The target is the bacterial copper chaperone CopZ: MATATSMTFTVQGLHCTGCADTLGSALRNLDGVIRARVDYETGQMEVRFDPDRVSEDDVRERIRASGFEPD

The starting binder is an antibody Fv: VH: QVQLVQSGSELKKPGASVKVSCKASGYDITNYLIHWVRQAPGQGLEWMGWILAKFNIQTYADDFKGRFVFSLDTSVSTAYLQISSLKAEDTAVYYCARQRRRLPGFDYWGQGTLVTVSS VL: DIVMTQSPLSLPVTPGEPASISCKSSQSLFASYTGKNHLAWYLQKPGQSPQLLIYWASTRASGVPDRFSGSGSGTDFTLKISRVEAEDVGVYYCKQDYKGQAFGQGTKLEIK

Computed backbone of the complex, before any changes:
Amino acid sequence: MATATSMTFTVQGLHCTGCADTLGSALRNLDGVIRARVDYETGQMEVRFDPDRVSEDDVRERIRASGFEPD
Amino acid sequence: QVQLVQSGSELKKPGASVKVSCKASGYDITNYLIHWVRQAPGQGLEWMGWILAKFNIQTYADDFKGRFVFSLDTSVSTAYLQISSLKAEDTAVYYCARQRRRLPGFDYWGQGTLVTVSS
Amino acid sequence: DIVMTQSPLSLPVTPGEPASISCKSSQSLFASYTGKNHLAWYLQKPGQSPQLLIYWASTRASGVPDRFSGSGSGTDFTLKISRVEAEDVGVYYCKQDYKGQAFGQGTKLEIK
Repeated sequence: MATATSMTFTVQGLHCTGCADTLGSALRNLDGVIRARVDYETGQMEVRFDPDRVSEDDVRERIRASGFEPD
Repeated sequence: QVQLVQSGSELKKPGASVKVSCKASGYDITNYLIHWVRQAPGQGLEWMGWILAKFNIQTYADDFKGRFVFSLDTSVSTAYLQISSLKAEDTAVYYCARQRRRLPGFDYWGQGTLVTVSS
Repeated sequence: DIVMTQSPLSLPVTPGEPASISCKSSQSLFASYTGKNHLAWYLQKPGQSPQLLIYWASTRASGVPDRFSGSGSGTDFTLKISRVEAEDVGVYYCKQDYKGQAFGQGTKLEIK
């Protein structure tokens, strides 16, 4: 039963909105991610993904590889 | 020391293509963004988009979706701008510029590449 | 689509006197989670590439003299030069980096 899963992160270490946009792009480039966006009013990143193709840990690793800390 | 060195000026006819290079040295390009900025003669600066080197991801400003392609060859630390189907209105100086991944601002710029498109 | 509007477009000044350049954005540039106004200033000296002066509206970039200062918030921003020097001539651009990137049209600073 492959249904999309949503999760929300507070992104640490962001000091520019363009930097946040690049993180969103890096997550959307990860296979299995359906949607990723940063809400600049809350500082939260929402990621929707297919749990059969990508795990929560894979998402967290991509965030770290992009130079940011999840949570 | 950080440098962005761009390829030399180009004279092209309408309908041709051009590829501008931007060679980075003195830093690891995978930890930074490369932006492209256009300046038509006598005009202001116009942002074209960026490439995120680590993942080879491109984002284009709306006016530059189409004939403009950003690419990267990390083996030679070089970013490229390719413009196809050149028009006279593409005549401009094209700059590459670096942005730190976590901080705003374009802190180092290439010297610019003049592309002239004329009959 | 954030539009950046600068004034004046041309600014003749006498050396040693102050100069002030205004930049207005069509939308607020404040991001609550960063606590910053996402506005930068650049100088393009004659025949040169642009150079970064100010980011986050008021933070001077490395190596920029303290006679340059930025202020403002939301939609209204100002660059001030407390005492203009001959080396300050060129075109000044504001740029937003709140959503995408967009430059103002430029302010040409000239010595009278």

The site on CopZ includes the G13–C16 loop, the helix face from T17 to N29, the V38–G43 stretch, and a second helix and loop bearing R62 and A65–F68. Binder residues always carry a VH or VL label, unlabelled residues belong to CopZ, and numbering is sequential along each chain.

All structures and binding outcomes here are computed rather than measured. Each variant is compared with the parent sequence, the best design up to that point. The starting Fv cannot be placed reliably on CopZ.

## Variant 1: CDR-H2 and CDR-H3

Compared with the parent sequence, does the version with VH K54->R, VH F55->M and VH R101->Q have improved predicted binding?

Result: No, predicted binding declines. Neither design has a dependable pose, so contacts cannot explain the drop.

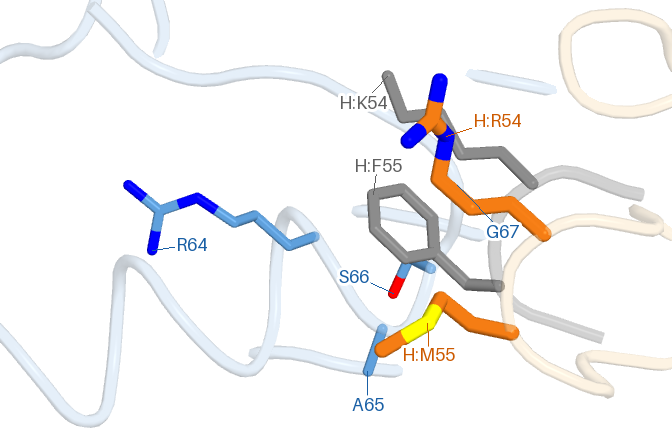
VH F55->M and VH K54->R near R64 and A65–G67, with the parent overlaid on the variant's pose, old side chains gray, new ones orange and target residues blue. In every panel, a dashed line is a polar contact in that particular model; some don't hold up in repeat predictions, and the text doesn't count them.

## Variant 2: CDR-L1 and CDR-L3

Do VL S32->A and VL D97->L improve or worsen modelled binding?

Result: They worsen it. Both replace polar side chains with nonpolar ones, but the pose remains too uncertain to show whether that matters.

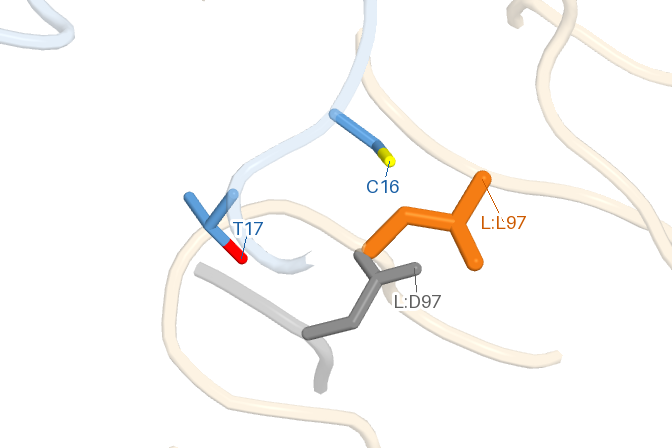
VL D97->L near C16 and T17.

## Variant 3: CDR-L1 and CDR-L3

Would VL A31->G, VL D97->L and VL K99->R help or hurt the predicted interaction?

Result: Hurt. VL D97->L again features in a setback, but with accompanying mutations and no reliable contacts, it cannot be singled out.

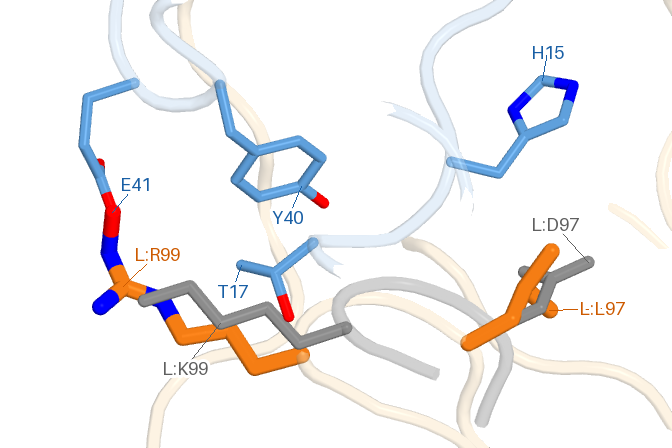
VL D97->L and VL K99->R near H15, T17, Y40 and E41, with the parent overlaid on the variant's pose.

## Variant 4: CDR-H2 and CDR-H3

Do VH L52->A, VH F55->I and VH L103->I make a better, worse or equivalent binder?

Result: A worse binder, as predicted. Shrinking or reshaping these hydrophobic side chains leaves the Fv's placement unresolved and the cause unclear.

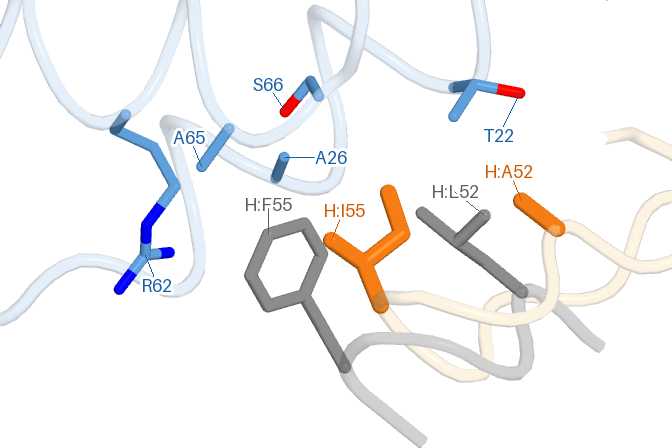
VH F55->I and VH L52->A near T22, A26, R62, A65 and S66.

## Variant 5: CDR-L1

Will CopZ be bound less tightly after VL H38->L?

Result: No, it is expected to be bound about equally tightly. There is still no trustworthy pose to interpret, and the parent sequence stays.

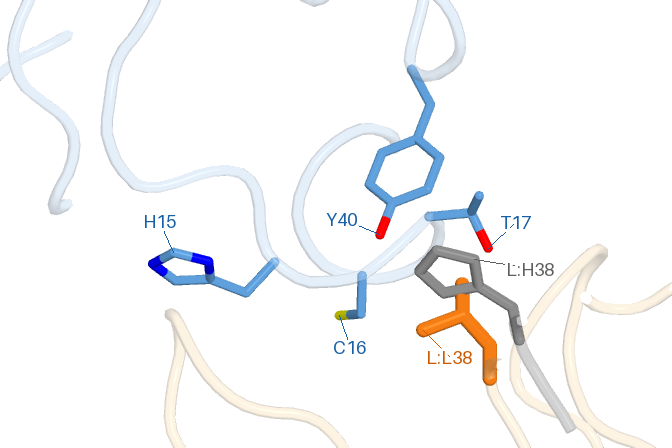
VL H38->L near H15, C16, T17 and Y40.

## Variant 6: CDR-H3 and CDR-L2

Does the version with VH L103->T and VL W56->Y bind better than the parent sequence?

Result: No, computed binding declines. Both side chains become smaller and more polar, but the uncertain structures offer no explanation.

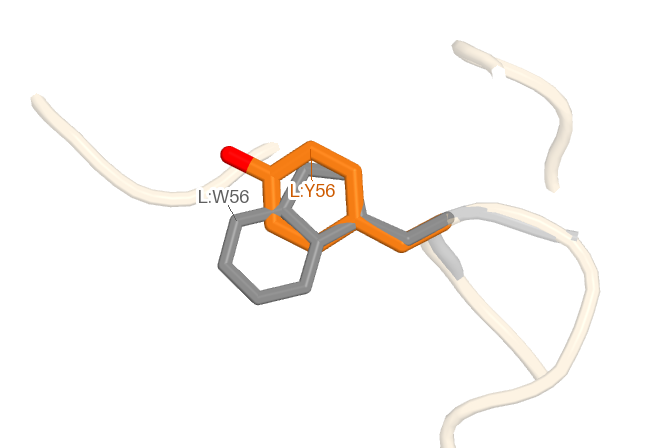
VL W56->Y, with the parent overlaid on the variant's pose and no target residue near enough to draw.

## Variant 7: CDR-L1

Does VL T34->A improve or worsen predicted binding?

Result: It improves it. The Fv now takes a credible pose, with VL A34 resting against H15. Alanine's methyl group may fit where the branched, polar threonine does not. This variant becomes the parent sequence.

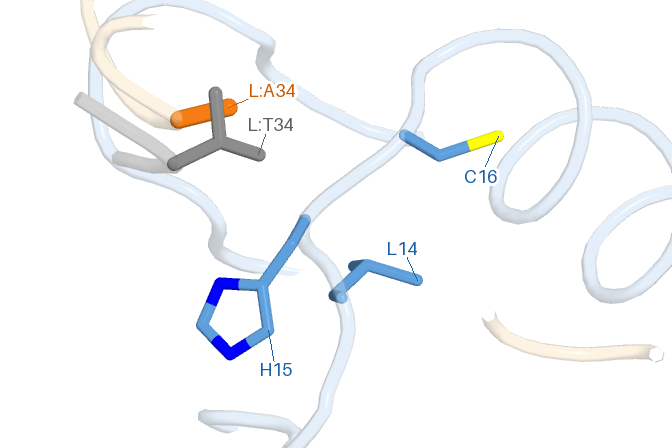
VL T34->A near L14, H15 and C16.

## Variant 8: CDR-H1, CDR-H3 and CDR-L1

Would VH L33->V, VH R101->L and VL H38->D help or hurt the modelled interaction?

Result: Help, and all three are carried forward. VH V33 lies against T22, as the leucine does in the parent. VH R101 contacts S66 and hydrogen-bonds to its backbone, whereas VH L101 only grazes C19 and S66–F68.

VL H38 touches C16 and T17 and bonds to the T17 backbone. VL D38 instead bonds to the T17 side chain, whose hydroxyl suits a carboxylate. Elsewhere, VL Y33 gains contact with Y40 and VL D97 forms a backbone-to-backbone hydrogen bond with G18, while VL D97 and VL Y98 lose their backbone bonds to T17. No single mutation can be credited.

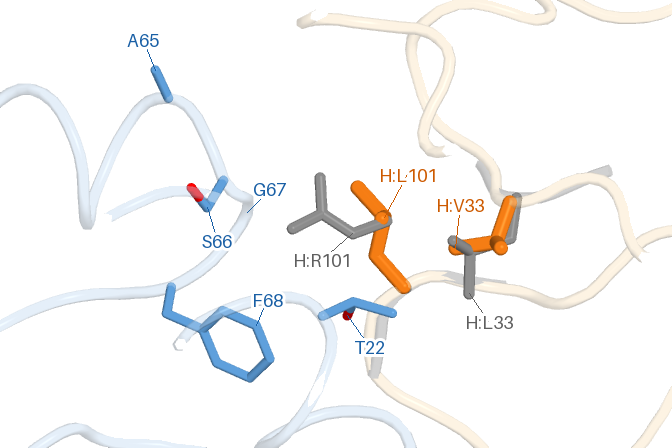
VH R101->L and VH L33->V near T22 and A65–F68.

## Variant 9: CDR-H2 and CDR-L1

Is the binder better, worse or equivalent with VH K54->R and VL A31->I?

Result: Better in the prediction, and both join the parent sequence. VH R54 keeps lysine's contact with A65 and adds a hydrogen bond to its backbone, a natural role for arginine near a helix end. Where VL A31 only brushes T17, the larger VL I31 nestles against C16 and T17.

VH R102 also gains contact with G67, and the backbones of VL D97 and VL Y98 bond to T17 again. Either mutation, or both, could account for the gain.

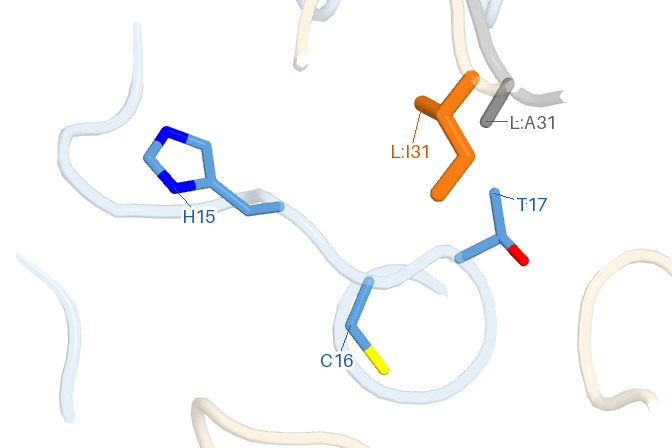
VL A31->I near H15, C16 and T17.

## Variant 10: CDR-H2 and CDR-H3

Will CopZ be held less tightly after VH F55->Y, VH T59->M and VH R102->L?

Result: Yes, less tightly, as modelled. VH F55 sits against A26, R62 and A65; tyrosine adds a hydrogen bond to R62 but gives up A65. VH M59 loses threonine's faint contact with S25, while VH L102 meets G67 and F68 as arginine does. Packing of VH L52 with T22 and VH R54 with A65 also disappears, so these losses may outweigh the new bond.

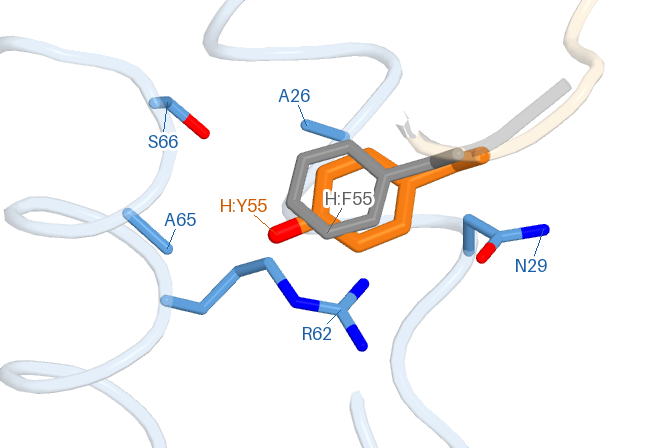
VH F55->Y near A26, N29, R62, A65 and S66.

## Variant 11: CDR-H3, CDR-L1 and CDR-L3

Relative to the parent sequence, is binding improved by VH P104->L, VL I31->L and VL Y98->L?

Result: No, predicted binding falls sharply, and the pose becomes unreliable. In the parent, VH P104 contacts C16, VL Y98 contacts T17, and VL I31 contacts both. Leucine is hydrophobic too, so side-chain shape or proline's rigidity probably matters here, though the three effects cannot be separated.

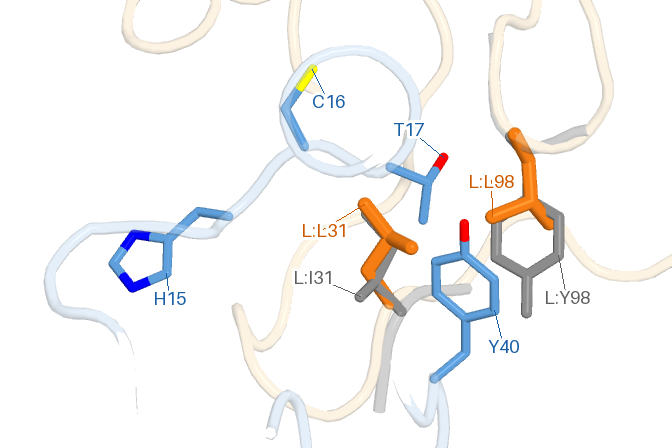
VL Y98->L and VL I31->L near H15–T17 and Y40, with the variant overlaid on the parent's pose.

## Variant 12: CDR-L1

Does VL K36->Y improve or worsen computed binding?

Result: Neither; it looks neutral. Lysine skims H15, while tyrosine makes fuller contact with it. That added contact brings no evident benefit, and VL K36 stays.

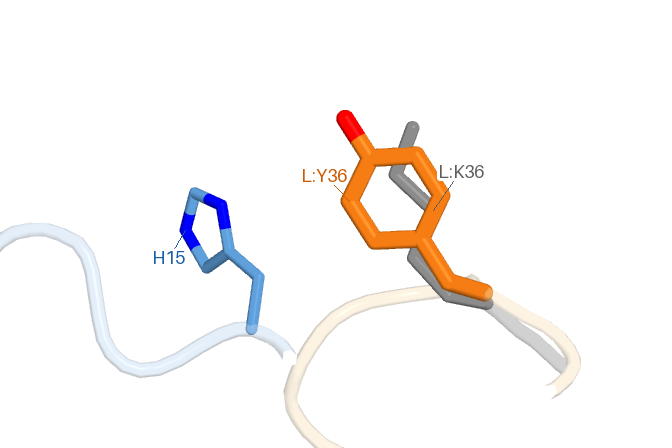
VL K36->Y beside H15.

## Variant 13: CDR-H3 and CDR-L1

Would VH L101->Q, VH R102->Y and VL K36->L help or hurt the predicted interaction?

Result: Hurt, by a wide margin. VH Y102 stays against G67 and bonds to its backbone, but loses arginine's contact with F68. Of leucine's light contacts, VH Q101 retains only C19, and VL L36 grazes H15 as lysine does.

Although VH V33 gains packing with T22, VH L52 loses it, VL I31 loses C16 and VL A34 loses H15. Such scattered losses suggest that the whole Fv sits less snugly.

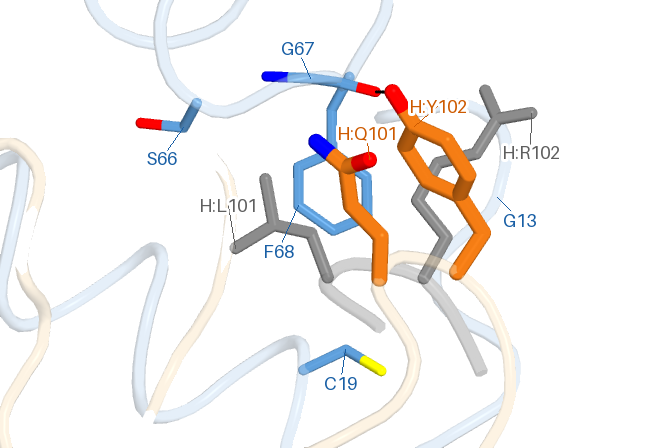
VH R102->Y and VH L101->Q near G13, C19 and S66–F68.

## Variant 14: CDR-L1

Do VL Y33->H and VL K36->Y give a better, worse or equivalent binder?

Result: An equivalent one by prediction, so the parent sequence stays. VL Y33 bonds to the L14 backbone and lies against L14, Y40, T42 and G43. The smaller histidine keeps that bond and adds one to the Y40 backbone, but packs only with T42 and G43. VL Y36 again settles against H15. Since that mutation is neutral alone, histidine's extra bond may offset its lost packing.

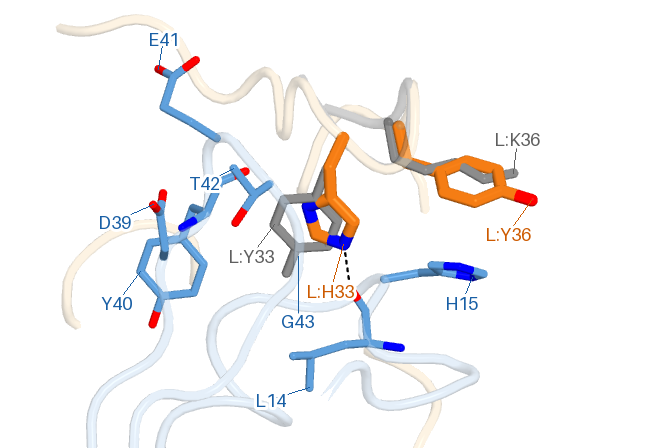
VL Y33->H and VL K36->Y near L14, H15 and D39–G43.

## Variant 15: CDR-H3

Will CopZ be bound less tightly after VH Q99->K?

Result: Yes, far less tightly in the prediction, with no dependable pose left. VH Q99 makes only glancing contact with C16 and C19, which does not explain so large an effect. A longer, positively charged side chain may be hard to accommodate beside these cysteines, or may disturb CDR-H3.

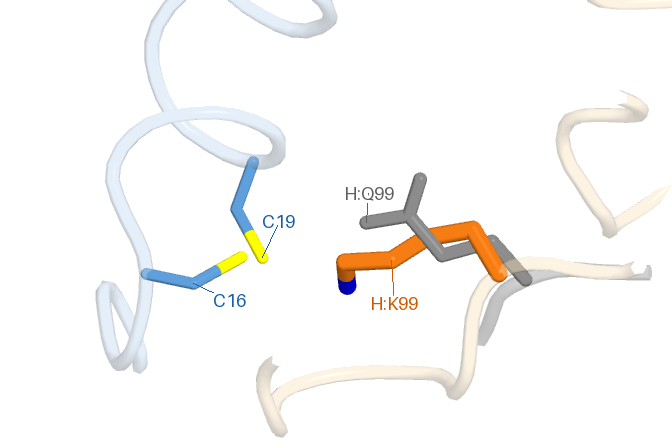
VH Q99->K near C16 and C19.

## Variant 16: CDR-H2 and CDR-L1

Does the version with VH R54->G, VH F55->Y and VL A34->Y improve on the parent sequence's binding?

Result: No, modelled binding drops steeply, and the Fv's placement becomes uncertain. Glycine removes the VH R54 side chain that engages A65, and VH Y55 adds a hydroxyl to the ring facing A26, R62 and A65. Tyrosine may also crowd H15 where VL A34 fits, consistent with alanine outperforming threonine there. Any of the three could contribute.

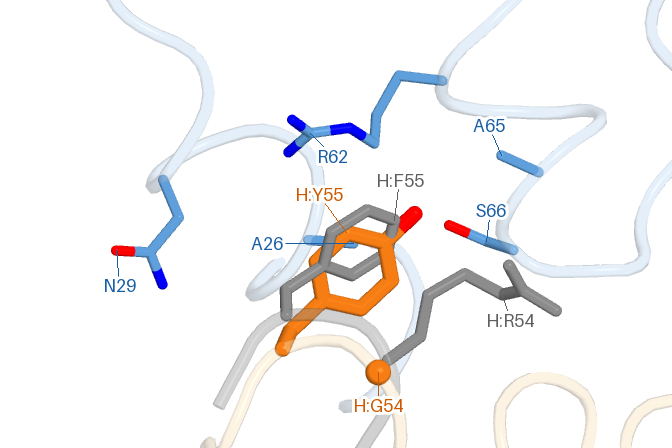
VH F55->Y and VH R54->G near A26, N29, R62, A65 and S66.

## Variant 17: CDR-H2, CDR-H3 and CDR-L1

Do VH R54->K, VH R102->G and VL Y33->H improve or worsen predicted binding?

Result: They worsen it greatly. VH K54 preserves both the packing and the hydrogen bond with A65. VL H33 keeps tyrosine's contacts and adds E41 packing and bonds to the Y40 and E41 backbones, while VL I31 gains Y40.

VH G102, however, trades arginine's packing with G67 and F68 for faint contacts with G13, H15, C19 and F68, and VH L52 loses T22. The glycine, which also makes a loop more flexible, is the likeliest cause, though it is not tested alone.

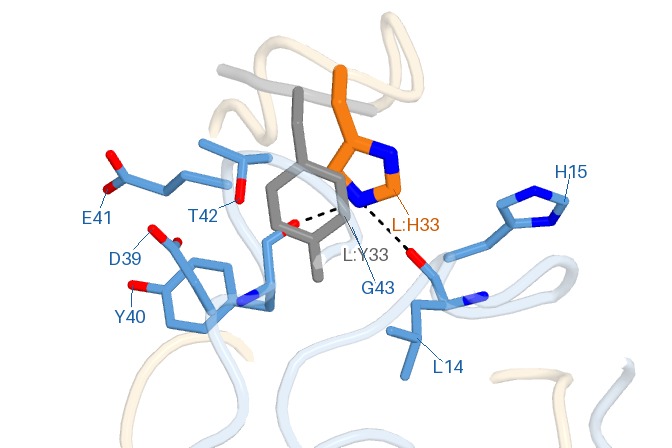
VL Y33->H near L14, H15 and D39–G43.

## What does CopZ want from a binder?

The best design is variant 9, predicted to bind far better than the start and to form a well-defined interface. It carries VH L33->V, VH K54->R, VH R101->L, VL A31->I, VL T34->A and VL H38->D.

Its sequence is: VH: QVQLVQSGSELKKPGASVKVSCKASGYDITNYVIHWVRQAPGQGLEWMGWILARFNIQTYADDFKGRFVFSLDTSVSTAYLQISSLKAEDTAVYYCARQRLRLPGFDYWGQGTLVTVSS VL: DIVMTQSPLSLPVTPGEPASISCKSSQSLFISYAGKNDLAWYLQKPGQSPQLLIYWASTRASGVPDRFSGSGSGTDFTLKISRVEAEDVGVYYCKQDYKGQAFGQGTKLEIK

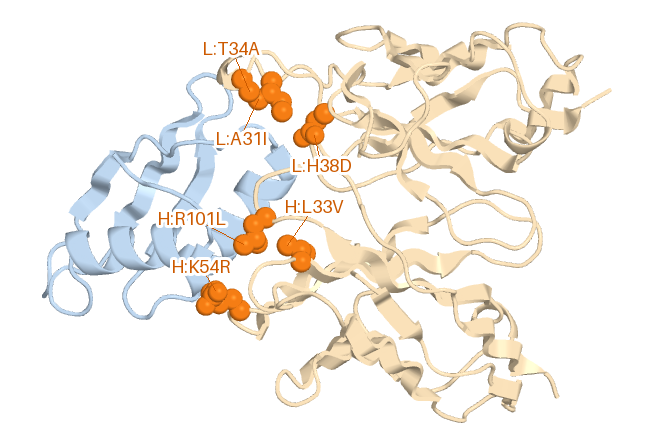
The final complex, with CopZ pale blue, the binder pale orange and side chains that differ from the start as orange spheres.

Around L14–G18, the predictions favor a close fit with hydrogen bonds. A small VL A34, the only gain isolated to one mutation, meets H15 alongside aromatic VL W56. Nonpolar VL I31 and VH P104 cover C16, while VL D38 and the backbones of VL D97 and VL Y98 bond to T17. VL Y33 bridges L14 and the Y40 loop, where histidine also appears tolerated.

Along the helices, the favored design places hydrophobic VH W50, VH L52, VH F55 and VH I57 over T22–N29. VH R54 supplies a long hydrogen-bond donor at A65, and VH R102 reaches G67 and F68.

The predictions argue against lysine at VH 99 and larger residues at VL 34. Less certainly, since these changes come in combinations, they discourage replacing VH F55 or VH R102 and reshaping the side chains around C16 and T17 all at once. They favor preserving the packing across both chains over trading it for an extra hydrogen bond.